An arginine on a helix of the target, a bacterial MucR family transcriptional regulator, lay cradled among the loops and second helix of a 64-residue minibinder. Elsewhere in the site, a helical face with both nonpolar and charged side chains met the binder's first helix. Nothing here was measured: the structures were predicted, and every effect on binding was a computational judgement drawn from how the model rated the interface.

Target sequence: MDNQRDLVRMAAEIAAAYVSANPVQAQELPALIRTVHSALLEVSGVTAVAAESVLEPAVSIKKSVTADYIICLEDGKKFKSLKRHLRTRYAMTPEEYRTKWSLPHDYPMVAPNYAKERSNLAKRMGLGQTRKGG

Starting binder: SQKELAEQIMLAFWQVADANLDLSDRAFKRKLRALVRYFVEEKGMDRRLAERVIRTLMEDEGLQ

The predicted pose of the binder on its target:
């Protein structure tokens, strides 16, 4: 059961009932709905849970990067590269991920040893073959 | 040599992966199959080797 969708529906119904007896400008309706929705969260006890929905990473940010893998802060899974996982599972760019978790702009999306392997191979092939990147 | 082709397909994999982050997993896998086909049919790479290299890289990227 989608509890969030149910509360939004109830907020809309309460707002509609209120408006039928109390004239409200269309521009004011979004604020009314938000007020009612917030009140529903508070009385349902969800407010205490919602207040605890502070961002908690799956592992500590400092421990999330190892030489051979990066642990995704969203789900705790290990990857050598995060980019596709973030995109396909969470519809999130690396930049959005860094912003969400307050990470430095240079926080790696590729594990250090994996990045070294890629770089070393590209140098060896690029210097010798010249067309690997084409 | 087959070793050089393995290195080339690895580099190609990373280029395709980085350029195609918007693709669904299914569409991305389809591109990888085309990449394998290209290296086997046009470059003479051993098919078992090409498939093994690509499978390993897919696992490293978390693609199932």
């Amino acid at each position: 059961m989608d509890n969030q969708r149910d509360l939004v529906r109830m907020a809309a119904e309460i707002a509609a009932a209120y408006v039928s007896a109390n004239p409200v400008q269309a521009q004011e309706l979004p604020a009314l709905i938000r007020t009612v929705h917030s009140a529903l969260l508070e009385v349902s006890g969800v407010t205490a849970v919602a207040a605890e929905s502070v961002l908690e990473p799956a592992v500590s940010i400092k421990k999330s990067v190892t030489a051979d893998y990066i642990i995704c802060l969203e789900d705790g899974k290990k990857f050598k590269s995060l980019k596709r996982h973030l995109r396909t599972r969470y519809a999130m760019t690396p930049e959005e991920y860094r912003t969400k978790w307050s990470l430095p702009h240079d926080y790696p999306m590729v594990a250090p040893n994996y990045a070294k392997e890629r770089s070393n191979l590209a140098k060896r092939m690029g210097l010798g073959q010249t067309r690997k990147g084409g | 040599s087959q070793k050089e082709l393995a290195e080339q397909i690895m580099l190609a994999f990373w280029q395709v992966a980085d350029a195609n982050l918007d693709l669904s997993d299914r569409a991305f896998k389809r591109k990888l199959r085309a990449l394998v086909r290209y290296f086997v049919e046009e470059k003479g790479m051993d098919r078992r080797l090409a498939e093994r290299v690509i499978r390993t890289l897919m696992e490293d990227e978390g693609l199932q």

That arginine was Arg84, and its target neighbours Lys80 and Arg87 added to a strongly basic patch. The target's helical face ran from Tyr114 through Arg118 and Leu121 to Met125. Each step was made on, and compared with, the best design so far, called the incumbent.

Step 1 put Q15E into the binder's first helix, where Gln15 had no steady contact with the target. Predicted binding was unchanged. Glu15 only grazed target Lys132, probably too loosely for the opposite charges to matter, and the starting design remained the incumbent.

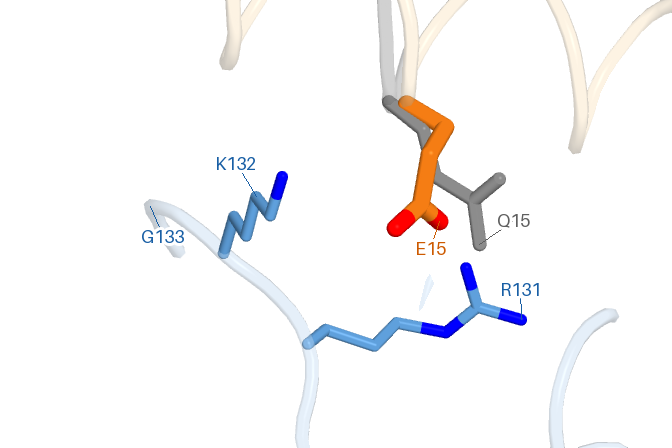
Q15E near target Arg131, Lys132 and Gly133, with the old side chain in gray, the new one in orange and target residues in blue. Each close-up shows one of several predicted models, with close polar atoms joined by dashes; a bond that most other predictions lack is treated as absent in the text.

In step 2, E7I replaced a first-helix glutamate that lay against target Leu121 and Met125 and formed a salt bridge with Arg124. Computed binding stayed level. Ile7 kept the nonpolar contacts without the bridge, so the charge pair appeared dispensable, or else was offset by a more hydrophobic side chain.

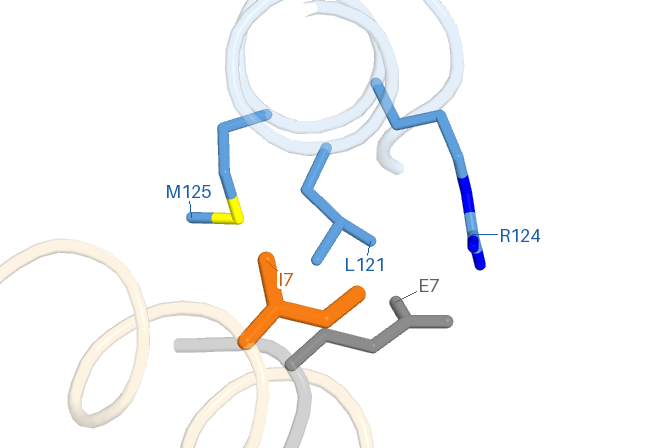
E7I beside target Leu121, Arg124 and Met125.

Step 3, L11K, moved one turn along that helix, to a leucine nestled against target Leu121, Ala122 and Met125. The variant was a poorer predicted binder and was dropped. It could not be placed reliably on the target, most likely because lysine brought a charge into a hydrophobic patch, where shedding its water would be costly.

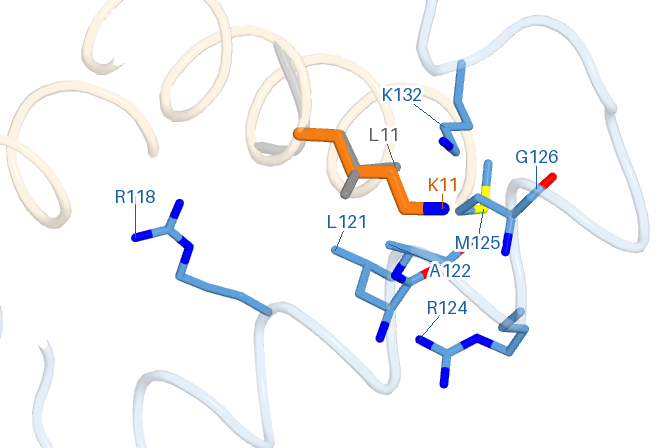
L11K laid onto the earlier design's pose, among target residues including Leu121, Ala122 and Met125.

Step 4 returned to binder Glu7, the partner of target Leu121, Arg124 and Met125, with E7W. The modelled interface neither improved nor deteriorated. Trp7 rested against all three residues but formed no salt bridge, and its extra surface seemed to offer no net advantage.

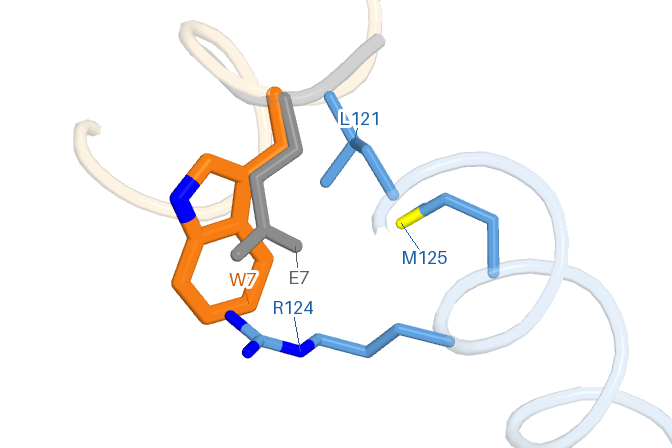
E7W with target Leu121, Arg124 and Met125.

Step 5 combined F28D and L57S. Phe28, in the binder's second helix, leaned on target Arg84, while Leu57, in the third, only brushed target Tyr114. Computed binding went down sharply, and no dependable pose emerged. Both substitutions traded a large hydrophobic side chain for a small polar one, which may have loosened the binder's own fold as well as its hold on Arg84. Their separate shares of the loss were unknown.

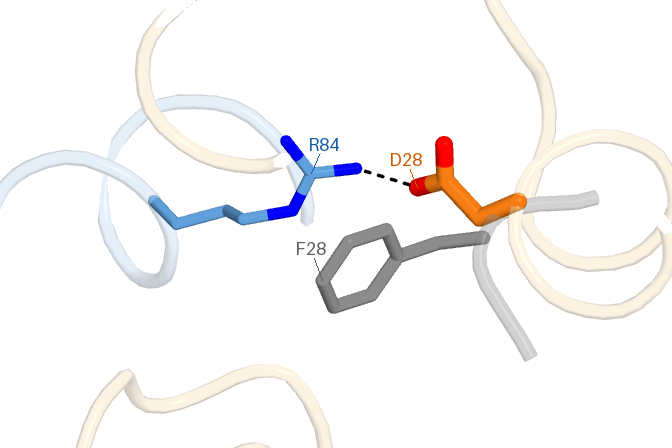
F28D next to target Arg84.

Step 6 tested L63E in the binder's C-terminal tail, where Leu63 lay against target Arg84. Predicted binding was about the same, although the pose shifted. Glu63 now touched target Lys77 and Phe79, and binder Gln64 settled against target Lys78 and Phe79, with a backbone-to-backbone hydrogen bond to Lys78. Binder Glu61 lost its hydrogen bond to target Ser81. The gains and losses apparently cancelled.

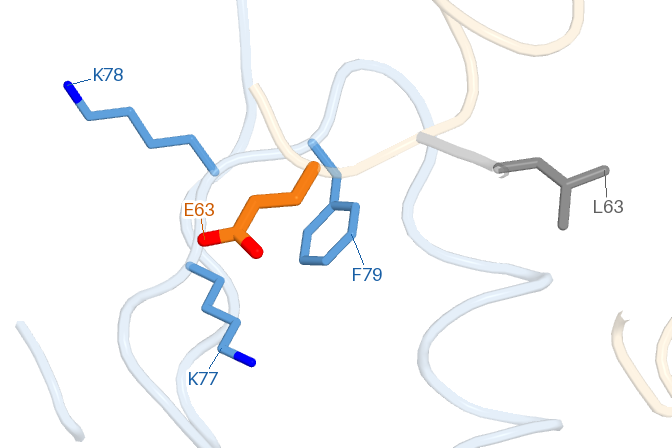
L63E with target Lys77, Lys78 and Phe79, the old binder laid onto the new pose.

Step 7 paired Q15K with E61D. Binder Gln15 had no regular partner, whereas Glu61, in the third helix, hydrogen-bonded to target Ser81 and Tyr114. Computed binding held steady. Lys15 found no partner either, the shorter Asp61 merely skimmed target Phe79, Ser81 and Tyr114, and binder Asp25 lost its salt bridge to target Arg84. None of the lost bonds seemed essential.

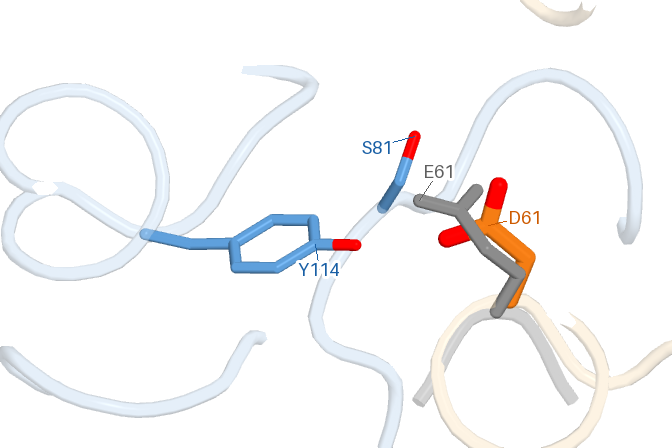
E61D near target Ser81 and Tyr114.

Step 8, Q15M, offered a nonpolar side chain in place of the binder's unengaged Gln15. Predicted binding did not move appreciably. Met15 made no lasting contact, which suggested that this position lay outside the working interface.

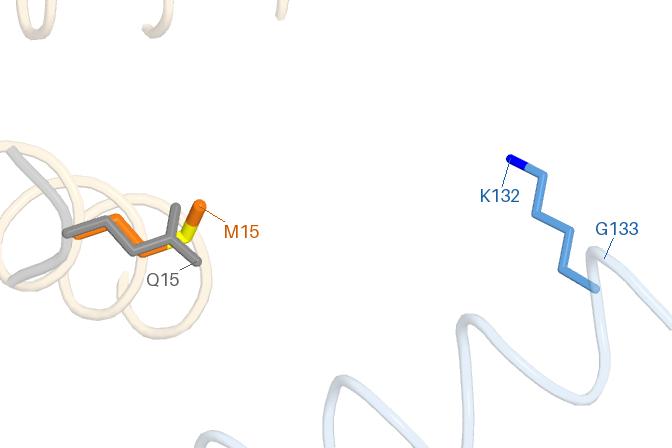
Q15M with target Lys132 and Gly133.

Step 9 introduced W14M and L57W together. Trp14, in the binder's first helix, hydrogen-bonded to target Tyr114 and fitted against Tyr114, Arg118 and Leu121; binder Leu57 scarcely reached Tyr114. The modelled interface deteriorated severely, leaving the binder's placement uncertain. Loss of the broad indole ring at position 14, crowding from a new one at 57, or both could have been responsible.

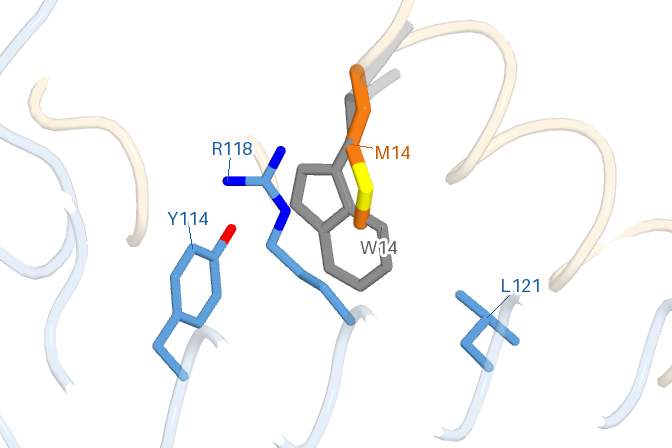
W14M among target Tyr114, Arg118 and Leu121.

Step 10 made W14L alone, at the same tryptophan spanning target Tyr114, Arg118 and Leu121. Predicted binding was reduced, and no convincing pose was found. Leucine kept the hydrophobic character but could neither donate a side-chain hydrogen bond nor cover as much surface, so this position probably needed more than a nonpolar group.

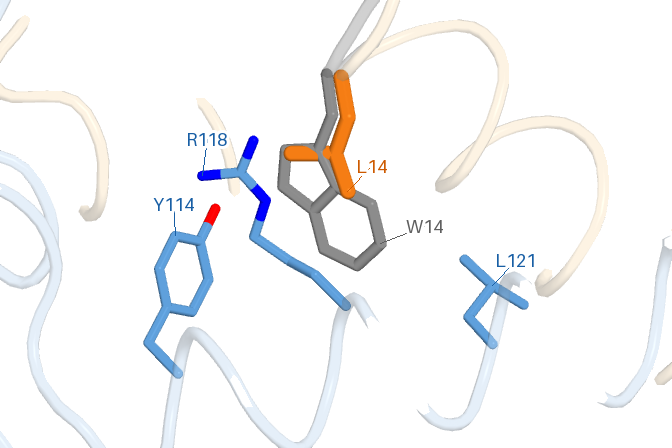
W14L among target Tyr114, Arg118 and Leu121.

Step 11, N20E, fell in the loop after the binder's first helix, where Asn20 made a backbone hydrogen bond to target Arg84. The variant was an equivalent predicted binder. Glu20 kept that bond, as would be expected of a main-chain contact, and its charge formed no new salt bridge.

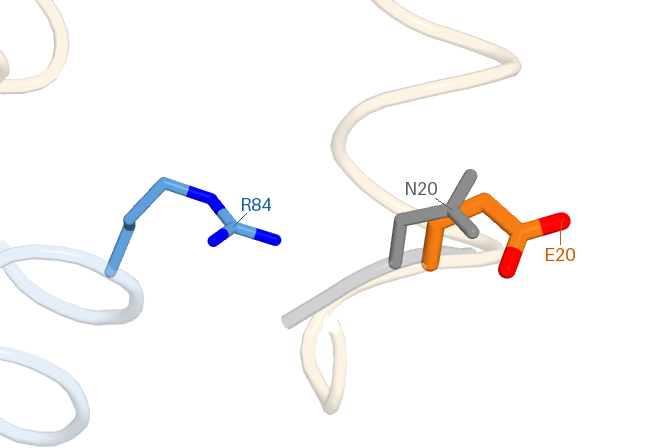
N20E beside target Arg84.

In step 12, F28Y added a hydroxyl to the binder ring that rested on target Arg84. Computed binding was essentially unaltered. Tyr28 still lay against the arginine, which probably explained the tolerance. Binder Glu61 lost its hydrogen bonds to target Ser81 and Tyr114, again at no evident cost.

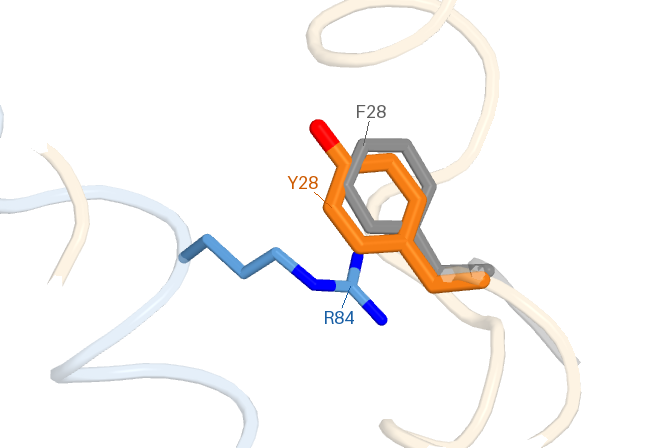
F28Y beside target Arg84.

Step 13 tried E7F at the binder glutamate that bridged to target Arg124 and touched Leu121 and Met125. Predicted binding was unchanged. Phe7 retained only the Leu121 and Met125 contacts. With isoleucine, tryptophan and phenylalanine all matching glutamate, position 7 looked like a permissive edge of the interface.

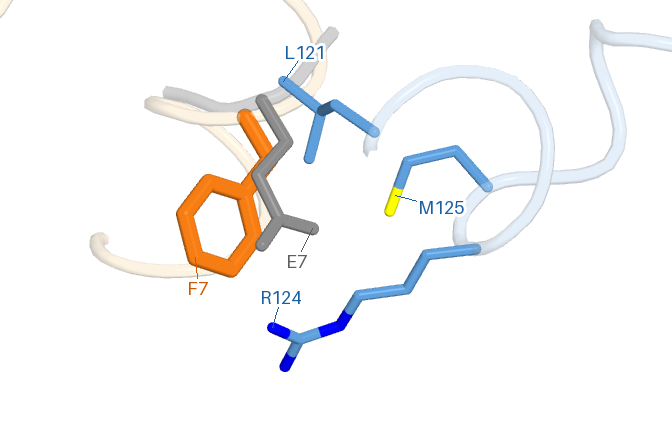
E7F with target Leu121, Arg124 and Met125.

Step 14 joined F28Y to E61K, altering both the binder ring on target Arg84 and the glutamate bonded to target Ser81 and Tyr114. This was a far poorer predicted binder, without a trustworthy pose. Because F28Y alone had been neutral, suspicion fell on E61K, at least in this pairing. Position 61 had already given up its hydrogen bonds harmlessly, so the likelier problem was a positive charge facing the target's basic patch.

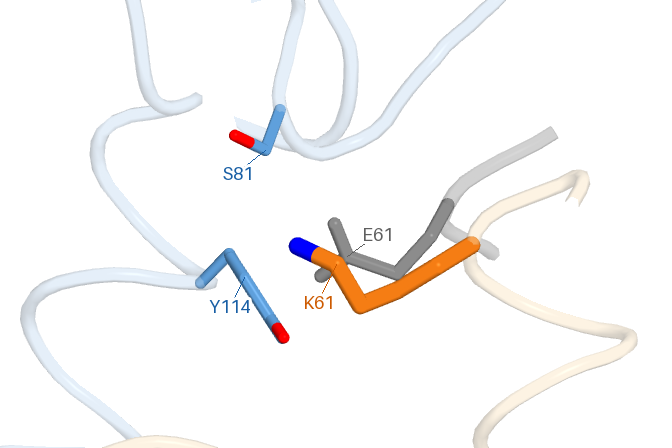
E61K near target Ser81 and Tyr114.

Step 15 comprised D18A and S24Y. Asp18, at the end of the binder's first helix, formed a salt bridge with target Arg118, and Ser24, in the following loop, lightly touched target Arg84. Computed binding went down steeply, and the binder had no well-defined position on the target. The alanine could not form the bridge and the tyrosine may have crowded the loop, but the two effects could not be separated. The starting design was still the incumbent.

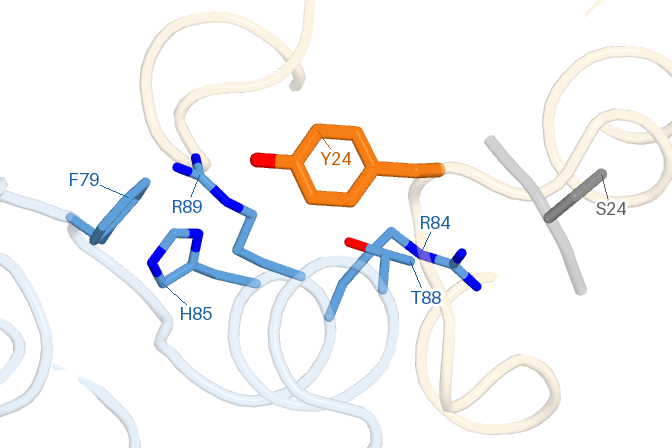
S24Y laid onto the earlier design's pose, near target residues including Arg84, His85 and Thr88.

Step 16 made M10K in the binder's first helix, where Met10 lay against target Leu121. The modelled interface improved, and the variant became the incumbent. Lys10 kept the Leu121 contact and added a salt bridge to target Glu117, although binder Asp25 lost its bridge to target Arg84. Lysine plausibly suited this spot because its hydrocarbon stem could stand in for methionine while its tip reached an acid. The same residue had fared badly at position 11, where the contacts had been purely nonpolar.

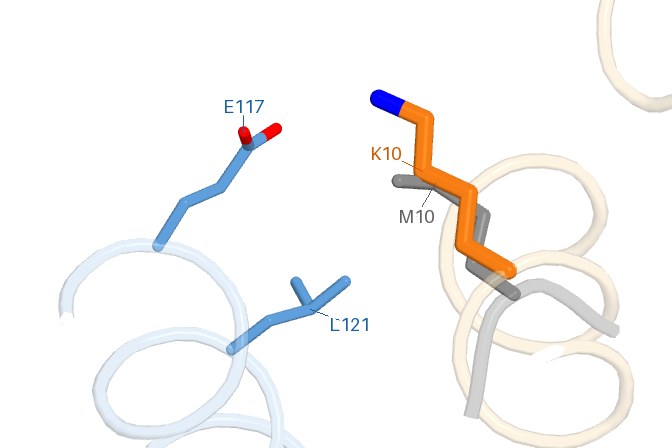
M10K with target Glu117 and Leu121.

Step 17 added G62L to the Lys10 design, at a glycine just past the binder's third helix that grazed target Phe79. Predicted binding was reduced, and the substitution was discarded. Leu62 did reach target Arg84, so the contacts did not explain the loss. Glycine often ends a helix with backbone angles that leucine adopts poorly, and that may have applied here.

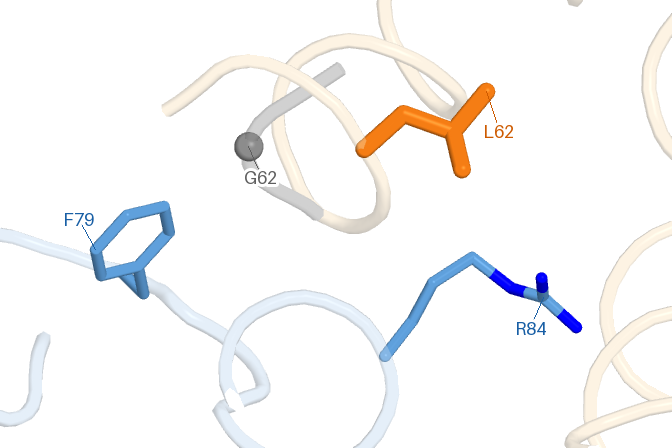
G62L near target Phe79 and Arg84.

Step 18 applied D22K and F28L. Asp22, in the binder's loop, formed a salt bridge with target Arg87, and binder Phe28 rested on target Arg84. Computed binding went up, and both substitutions joined Lys10 in the incumbent. Lys22 made a backbone hydrogen bond to Arg87, Leu28 stayed against Arg84, and the salt bridge from binder Asp25 to Arg84 returned. Giving up a charge pair was not an obvious route to a gain; perhaps the loop and second helix seated better around Arg84. Neither substitution could be credited alone.

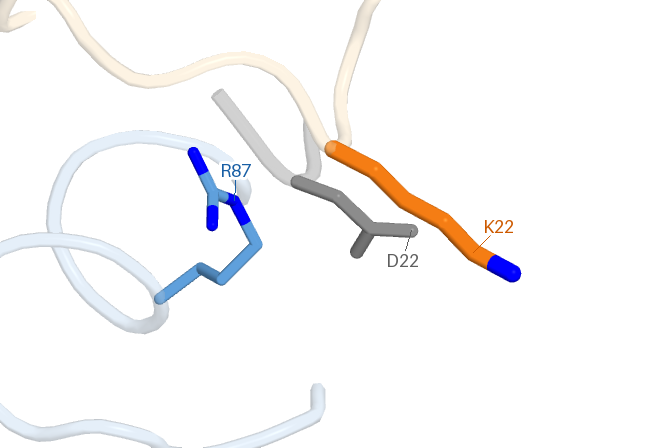
D22K beside target Arg87.

Step 19, L63V, shortened the leucine in the binder's tail that lay against target Arg84. The result was a better predicted binder, which became the incumbent. Val63 hardly touched the arginine, while binder Ser24 gained a backbone hydrogen bond to it. The smaller side chain may have left Arg84 room to settle into the loop, although merely vacating that contact, as Glu63 had done in a shifted pose, had not been enough.

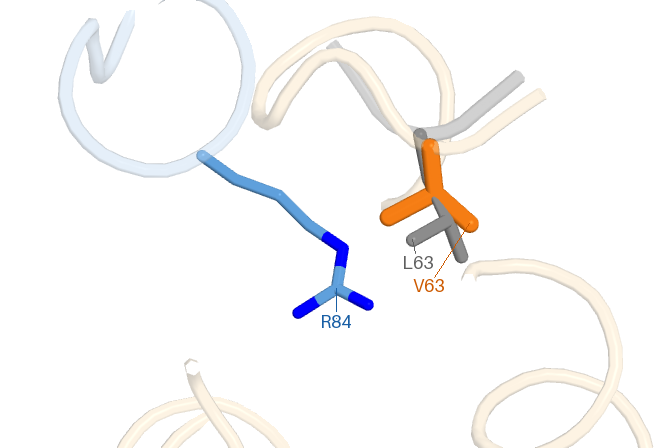
L63V beside target Arg84.

That incumbent was the best design overall. It carried M10K, D22K, F28L and L63V, had a confidently modelled interface, and was a far better predicted binder than the start.

Final binder: SQKELAEQIKLAFWQVADANLKLSDRALKRKLRALVRYFVEEKGMDRRLAERVIRTLMEDEGVQ

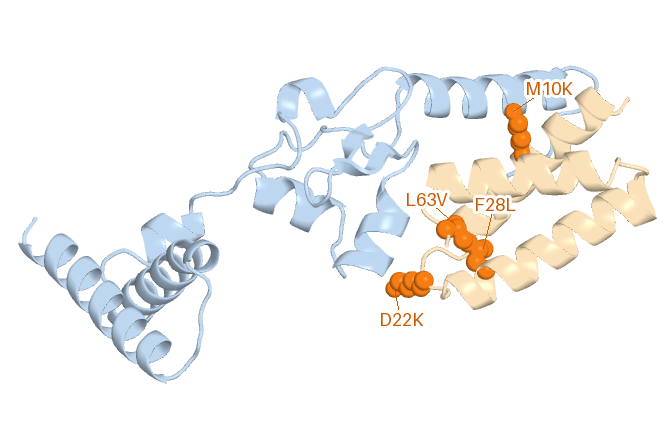
The whole final complex, with the target in pale blue, the binder in pale orange and the side chains that differ from the start as orange spheres.

On the target's helical face, the predictions favored a hydrophobic centre flanked by matched charges. That meant tryptophan at binder position 14, against target Tyr114, Arg118 and Leu121; leucine at 11, against target Leu121, Ala122 and Met125; and lysine at 10, reaching target Glu117. Binder Asp18 kept its salt bridge to target Arg118 and seemed worth retaining, though it was never changed alone. Binder positions 7 and 15 accepted every side chain tried, without benefit.

Around target Arg84, the predictions favored backbone hydrogen bonds from the binder loop at Asn20, Leu21, Leu23 and Ser24, accompanied by an acid at 25, a hydrophobic side chain at 28 and the smaller valine at 63. Binder Lys22 and Leu28 were favored as a pair. In the third helix, Asp60 bonded to the backbone of target Lys80 and Ser81, and either acid appeared to serve at 61.

The changes to avoid, on these predictions, were lysine at binder position 11, leucine in place of Trp14 or Gly62, and probably a positive charge at 61. The pairs F28D with L57S, W14M with L57W, and D18A with S24Y were each expected to reduce affinity greatly.